# Shaping a minibinder against Polaribacter glutaminyl-tRNA synthetase

The starting design is a helical minibinder of 77 residues, set against a sequence from Polaribacter glutaminyl-tRNA synthetase that may represent a single domain.

Target sequence: MKKIIILSFIALLACNQKSKVSVLEAPIACGQCMFELDSEEGCSLAVKVLDKPYFVDGFGIDDFGDAHDEKTGFCNVVRTAKIKGVIENDRFVASSIIMVD

Starting design: SLELVNIQAEKIKKLVENNSADEVVDIIVEELRSKYGMSDEEVEEQLFLLQVKLMDDPDPRVQEVVQAIIDYLNALN

Co-folded model of the target and the binder:
């Protein structure tokens, strides 16, 4: 009984993650300020995949330092990150973002 | 690169006519390694870009390849 339950639980977890994998170096910045995304007001974290920008779910604009910093802030500069996640509903649902610059 | 992604995406659309999804992924991975000399990390990045490029293709056989690519990438955890 316990072995069967454990196997079923592992299989369900695997199914939930099957559509979600990648490590990709991508441009990352404020979508509105740097990538001309206009469907949301303000300054929201975004990444480019195949030269198309996507707003990011899972991480916020201030998670990697002050977004308004003139030299490193996402509102002012495009940076580079290793990203992992999936594209769902025209958004990048991130499971990992690691700055590489 | 974007150019290679476009080339490989068009190849996948042709390969699904005569190959299973798993066979298509094997063909593409072998080509990326042998013809283009890609490292394991470069193949993974290329495969991710391919599934993004093809994720909205209306052909259900292409969508089977997209799922097989995702399964391949997840197995490399």
């Amino acid at each position: 009984m316990k072995k069967i339950i454990i196997l079923s639980f592992i299989a369900l977890l695997a199914c939930n993650q099957k559509s979600k994998v990648s490590v990709l170096e991508a441009p990352i910045a404020c979508g509105q300020c740097m990538f001309e995304l206009d469907s949301e007001e303000g300054c929201s974290l975004a990444v480019k995949v195949l030269d198309k920008p996507y707003f990011v779910d899972g991480f916020g604009i201030d998670d990697f330092g002050d977004a308004h910093d003139e030299k490193t802030g996402f509102c002012n500069v495009v940076r580079t990150a290793k990203i992992k996640g999936v594209i769902e509903n025209d958004r990048f649902v991130a499971s990992s973002i690691i700055m590489v610059d | 690169s974007l150019e290679l992604v476009n080339i490989q995406a068009e190849k996948i659309k042709k390969l699904v006519e005569n190959n299973s999804a798993d066979e298509v992924v094997d063909i593409i991975v072998e080509e990326l390694r042998s013809k283009y000399g890609m490292s394991d990390e470069e193949v993974e990045e290329q495969l991710f870009l391919l599934q993004v490029k093809l994720m909205d293709d209306p052909d259900p056989r292409v969508q089977e390849v997209v799922q097989a690519i995702i399964d391949y990438l997840n197995a490399l955890n």

Helix 3 of the binder supplies much of the initial contact. Its F48 rests on target V21 and L24, its L49 on target L24 and L50, its V52 on target V49, L50 and I87, and its M55 on target I87. From helix 1, binder L2 and V5 also lean on target L50. In helix 4, binder L73 touches target V21, and binder N74 donates a hydrogen bond to the backbone of target Q17.

All structures and binding outcomes here are computed, the outcomes from scores of predicted interfaces, and none has been measured. Each mutant is compared with the parent sequence, meaning the best design up to that point.

## Helices 1 and 3 along the target surface

The Q51N mutant, altered in binder helix 3, is level with the parent sequence by the score. Neither the glutamine nor the shorter asparagine keeps a lasting contact with the target. Both carry an amide that can form hydrogen bonds, but in this pose it has no regular partner. The parent sequence keeps Q51.

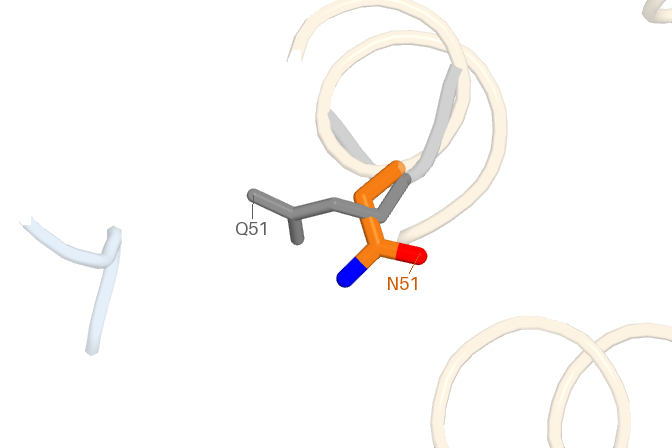
Q51N, with the old binder laid onto the new pose and no target residue near enough to draw; close-ups show the old side chain in gray, the new one in orange and target residues in blue. Here and below, any dashes link polar atoms that lie close in one sampled model; only those that persist from model to model count as bonds in the text.

L49I, also in helix 3, is inferior by the score. Binder L49 lies against target L24 and L50, whereas the isoleucine mutant cannot be placed on the target with confidence. The two side chains have the same size and similar hydrophobicity, but isoleucine branches next to the backbone. That shape may fit poorly here or strain the helix, and leucine stays.

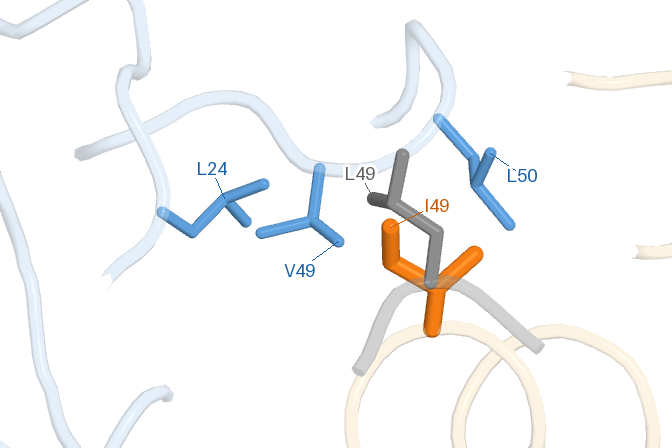
L49I beside target L24, V49 and L50.

In helix 1, L2P makes no appreciable difference to the score. Binder L2 touches target L50, and the proline gives up that contact, which suggests it contributes little. Proline is also usually tolerated at the very start of a helix, where its missing backbone NH is not needed. The mutation is not carried forward.

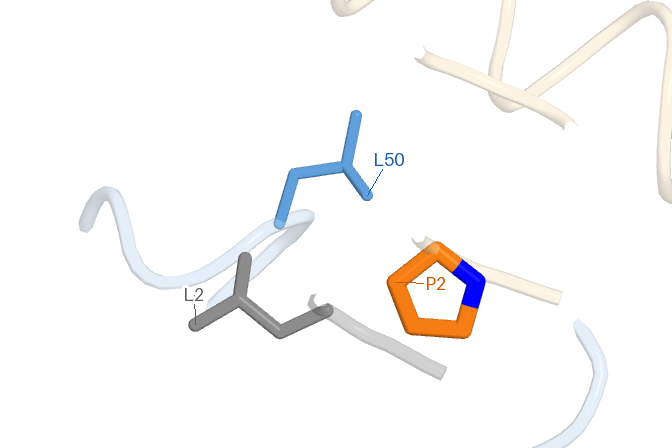
L2P with target L50.

By the score, E45D in helix 3 is inferior to the parent sequence. Binder E45 only grazes target V23, yet with aspartate the model finds no reliable pose. Aspartate keeps the charge but has less reach and is less favorable in a helix. Either could matter, since so light a contact does not explain the loss. E45 remains.

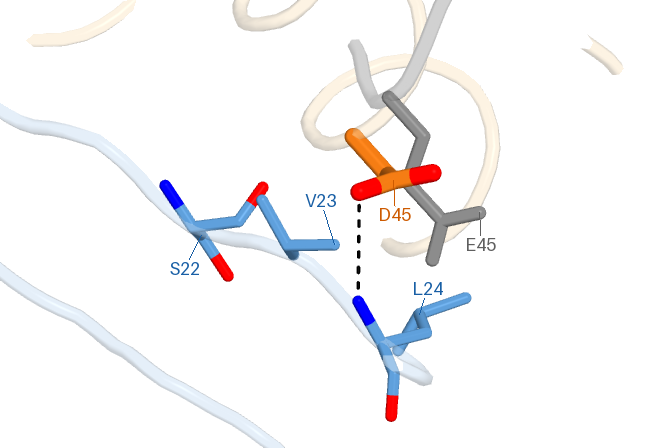
E45D near target S22, V23 and L24.

## Helix 3 against the target's hydrophobic strands

The V52L mutant is inferior by the score. Binder V52 sits against target V49, L50 and I87, and with leucine in its place the binding mode becomes uncertain. Leucine suits these nonpolar neighbors chemically, so the likely problem is room: a longer side chain could hold helix 3 away from the surface. It is discarded.

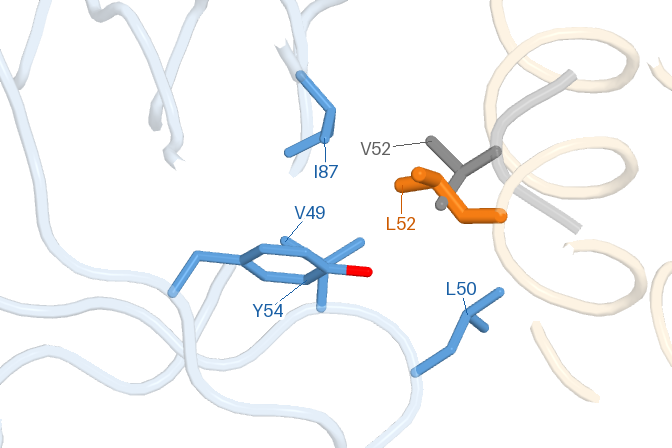
V52L among target V49, L50, Y54 and I87.

V52A is superior by the score and becomes the parent sequence. Alanine only brushes target V49, L50 and I87, where valine presses against them, and the binder shifts its pose. Binder F48 leaves target V21 and gains target V49 and G85, binder E45 settles onto target V23, and binder V5 loses target L50.

A plausible reading, consistent with the leucine result, is that a small residue at position 52 lets the helix seat better. A side chain can give up some of its own contact and still improve the interface through its neighbors.

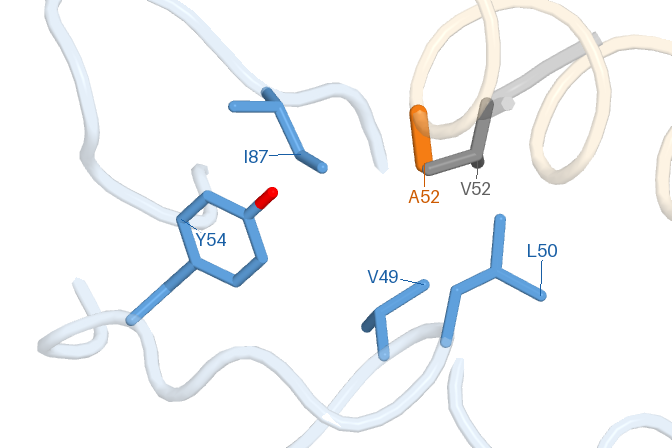
V52A with target V49, L50, Y54 and I87.

With F48Y in helix 3, the mutant is far inferior by the score. In the parent sequence, binder F48 now nestles among target L24, V49, G85, V86, I87 and F92. The tyrosine mutant has no dependable pose. Its only addition is a hydroxyl, which probably finds neither space nor a hydrogen-bond partner in this nonpolar pocket. Phenylalanine is retained.

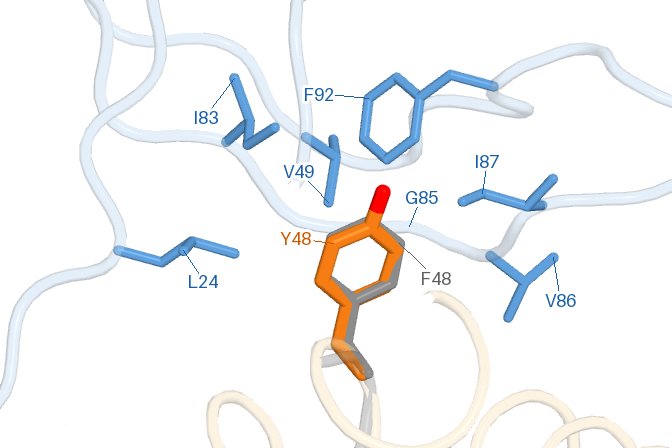
F48Y, laid onto the parent's pose, among target L24, V49, I83, G85, V86, I87 and F92.

M55T, near the end of helix 3, is superior by the score and is carried forward alongside A52. Binder M55 lies on target Y54 and I87, while threonine meets both only lightly. No new contact accounts for the gain. A compact side chain may simply be easier to accommodate here than a long, flexible methionine.

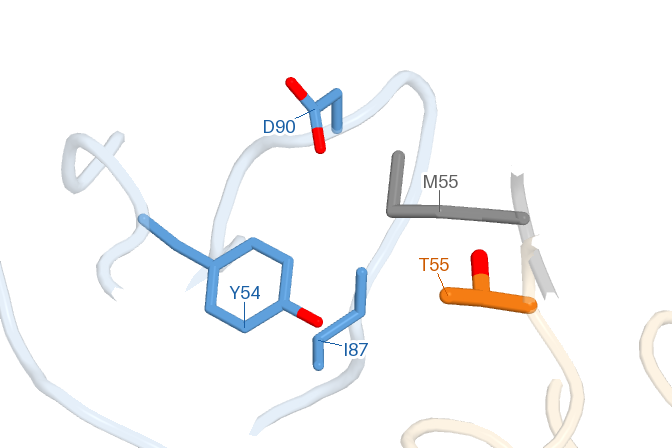
M55T near target Y54, I87 and D90.

E41D, toward the start of helix 3, leaves the score essentially unchanged. Binder E41 forms a salt bridge with target K82, whereas the shorter aspartate merely skims target V21 and S22. Exposed salt bridges compete with water and often add little, which may be the case here. The parent sequence keeps E41.

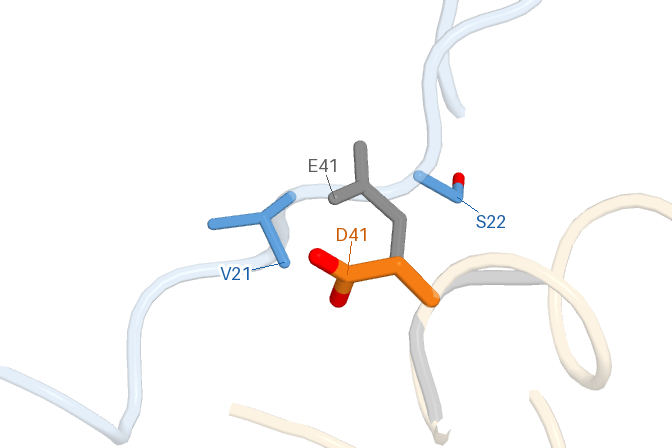
E41D near target V21 and S22, with the old binder laid onto the new pose.

The Q51Y mutant is far inferior by the score. In the current parent sequence, binder Q51 rests against target I87, so this position now belongs to the interface. Tyrosine leaves the complex without a convincing pose, perhaps because its large, rigid ring cannot fit between the helix and the target strand. It is not kept.

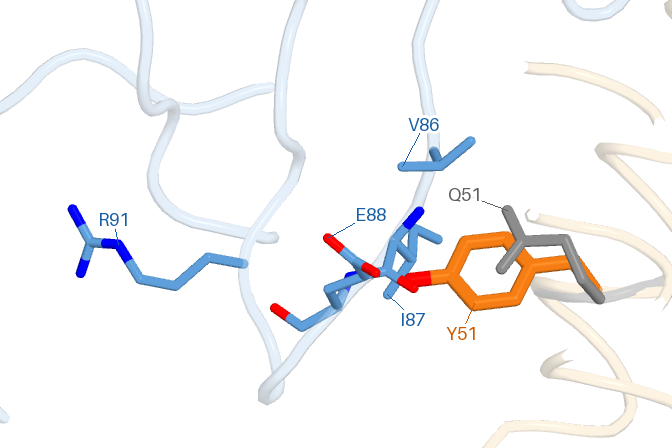
Q51Y, laid onto the parent's pose, near target V86, I87, E88 and R91.

By the score, A52P is far inferior to the parent sequence. Binder A52 makes light contact with target V49, L50, Y54 and I87, and the proline mutant yields no trustworthy placement. Proline is fairly small, but within a helix it removes a backbone hydrogen bond and tends to introduce a kink. Here that would likely distort the turn next to binder F48, and the mutation is dropped.

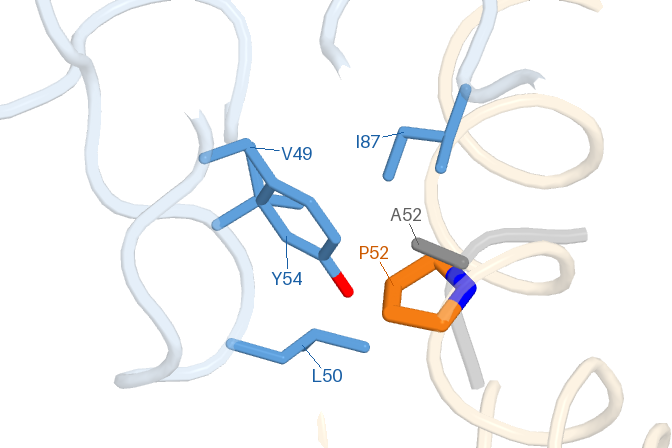
A52P, laid onto the parent's pose, beside target V49, L50, Y54 and I87.

A52E is also far inferior by the score. A long, charged side chain replaces the methyl group facing target V49, L50, Y54 and I87, and the pose is no longer well defined. Glutamate forms helices readily, so crowding and the cost of burying a charge are the more probable causes. Alanine stays.

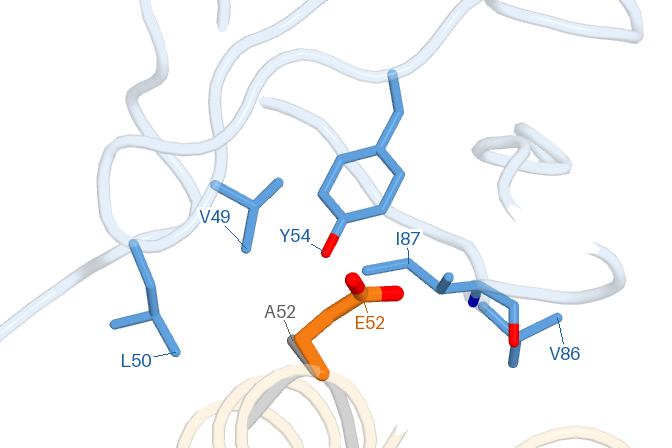
A52E, laid onto the parent's pose, beside target V49, L50, Y54, V86 and I87.

The L49F mutant is inferior by the score. Binder L49 now contacts target V23 and L50, while phenylalanine contacts target V49 and L50 and the binder moves. The ring does find nonpolar partners, but accommodating it may cost a better fit elsewhere. As with isoleucine, hydrophobicity alone is not enough, and leucine is kept.

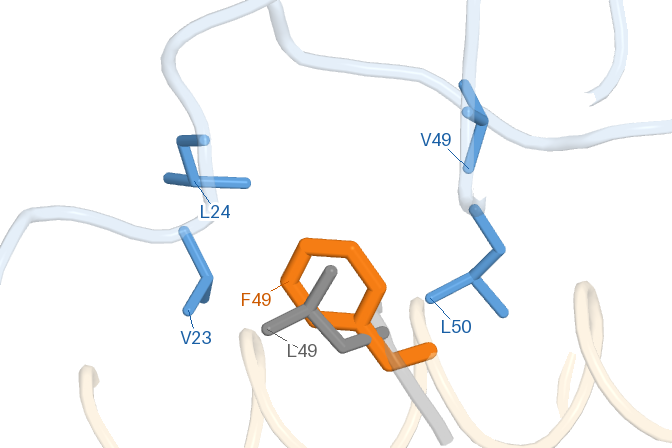
L49F with target V23, L24, V49 and L50.

Q51N, now made in the sequence carrying A52 and T55, is far superior by the score and becomes the parent sequence. Glutamine only leans on target I87. Asparagine keeps that contact and adds a hydrogen bond to the backbone of I87. Binder A52 also gains a firm contact with target V49, as does binder T55 with target I87.

The shorter side chain appears to put its amide at the right distance from the target strand while letting the helix sit close. The same mutation is neutral in the starting design, where position 51 does not engage the target. Its value thus depends on the earlier mutations, plausibly through the change of pose that comes with V52A.

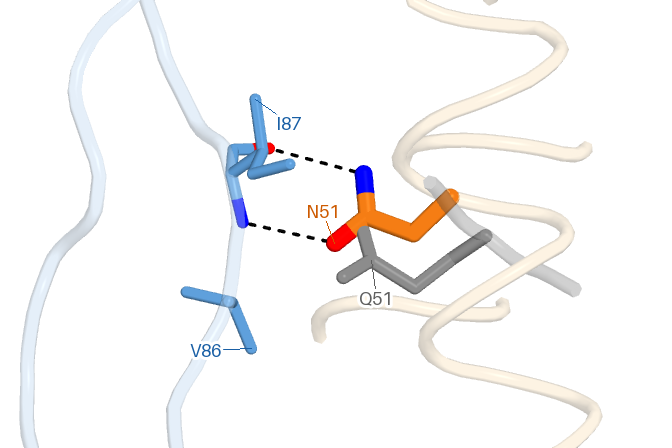
Q51N beside target V86 and I87.

## The flanks of the interface

D40E, at the start of helix 3, is on a par with the parent sequence by the score. Neither acidic side chain stays in contact with the target. Elsewhere, binder N77 loses its contact with target S95 at no evident cost. The parent sequence keeps D40.

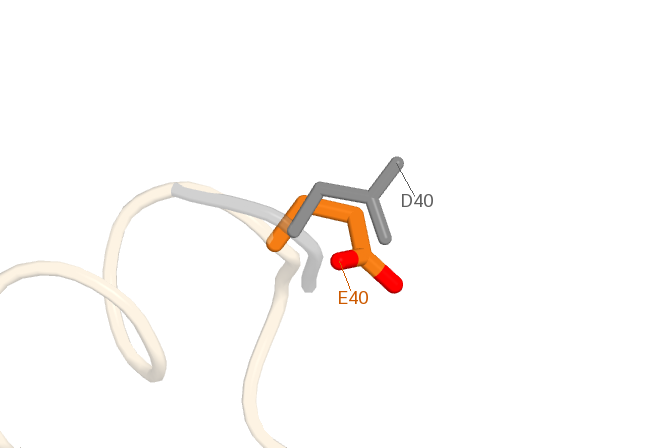
D40E, with no target residue near enough to draw.

The score is about the same for L49A as for the parent sequence. Binder L49 rests on target L50, whereas alanine just grazes target V23 and L50, and binder K53 loses its own contact with L50. Leucine's bulk therefore seems dispensable in this background, which suggests that isoleucine and phenylalanine suffer from awkward shapes more than from lost packing. With no gain from alanine, L49 stays.

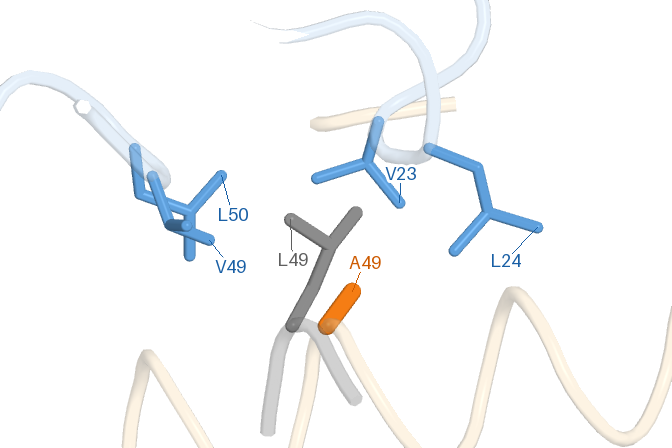
L49A with target V23, L24, V49 and L50.

Q46M, in helix 3, is comparable to the parent sequence by the score. Binder Q46 has no persistent target contact, and methionine reaches target V21 only faintly, while the contact between binder N77 and target S95 lapses. Such a glancing touch probably buries too little nonpolar surface to help. The mutation is not adopted.

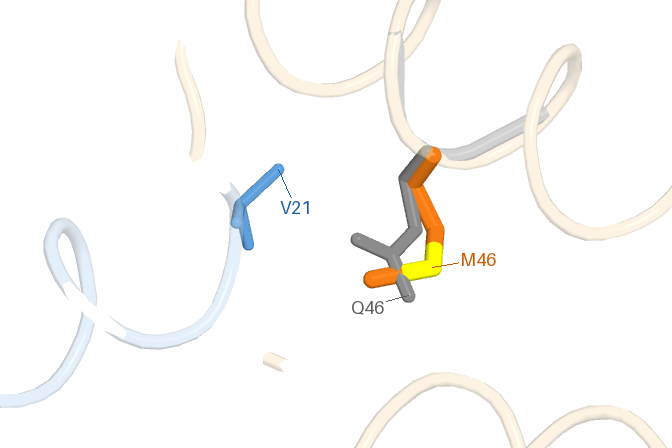
Q46M near target V21, with the old binder laid onto the new pose.

In helix 1, Q8M is neutral by the score. Neither glutamine nor methionine engages the target in a sustained way, so the added hydrophobicity has no target surface to cover. Binder Q8 is retained.

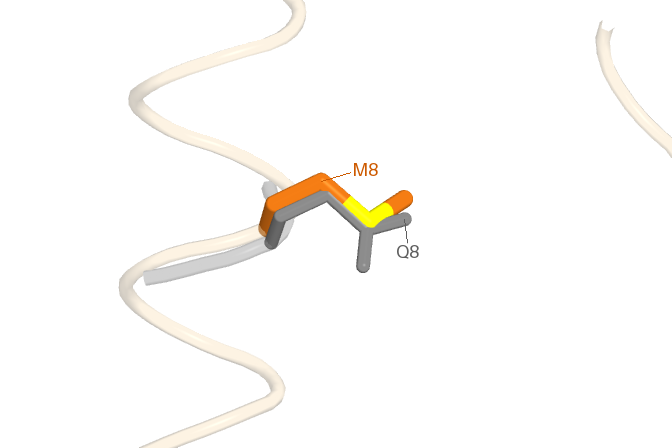
Q8M, with no target residue near enough to draw.

## The assembled interface

The best design carries Q51N, V52A and M55T, each a change to a smaller side chain in helix 3. It is far superior to the starting design by the score, and its interface is predicted with confidence.

Final design: SLELVNIQAEKIKKLVENNSADEVVDIIVEELRSKYGMSDEEVEEQLFLLNAKLTDDPDPRVQEVVQAIIDYLNALN

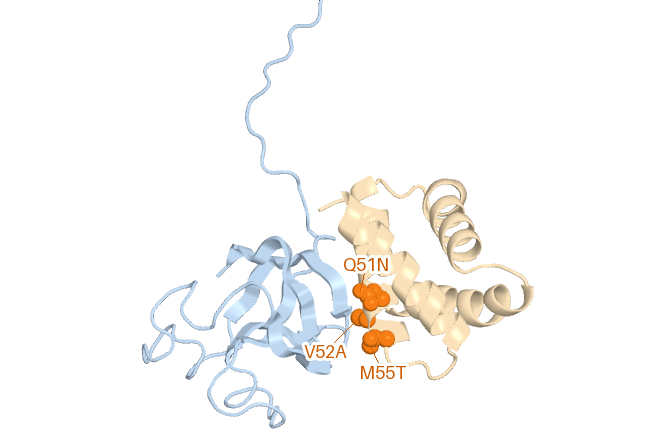
The whole final complex, with the target in pale blue, the binder in pale orange and the side chains that differ from the start as orange spheres.

The predictions favor a helix lying close against the target's nonpolar strands. Binder position 48 suits phenylalanine, which fills the pocket formed by target L24, V49, I83, G85, V86, I87 and F92. Position 52 favors alanine against target V49 and L50, and position 55 favors threonine over methionine beside target I87. With those in place, position 51 favors asparagine, hydrogen-bonded to the I87 backbone. Position 49, beside target L50, accepts leucine or alanine.

Around this core, binder E41 and E45 form modelled salt bridges with target K20, and binder D56 pairs with target K52, although it also lies near the like charge of target D90. Binder K53 rests on target L50, binder I70 and L73 in helix 4 cover target V86, and binder N77 touches target S95. Most of these outer positions are untested, and the exchanges at binder positions 2, 8, 40, 41 and 46 make little predicted difference.

The predictions argue against tyrosine at binder positions 48 or 51, against added bulk, charge or proline at 52, against isoleucine or phenylalanine at 49, and against aspartate at 45. What they favor is one well-buried aromatic ring, compact neighbors that let the helix approach, and a short amide that reaches the target backbone.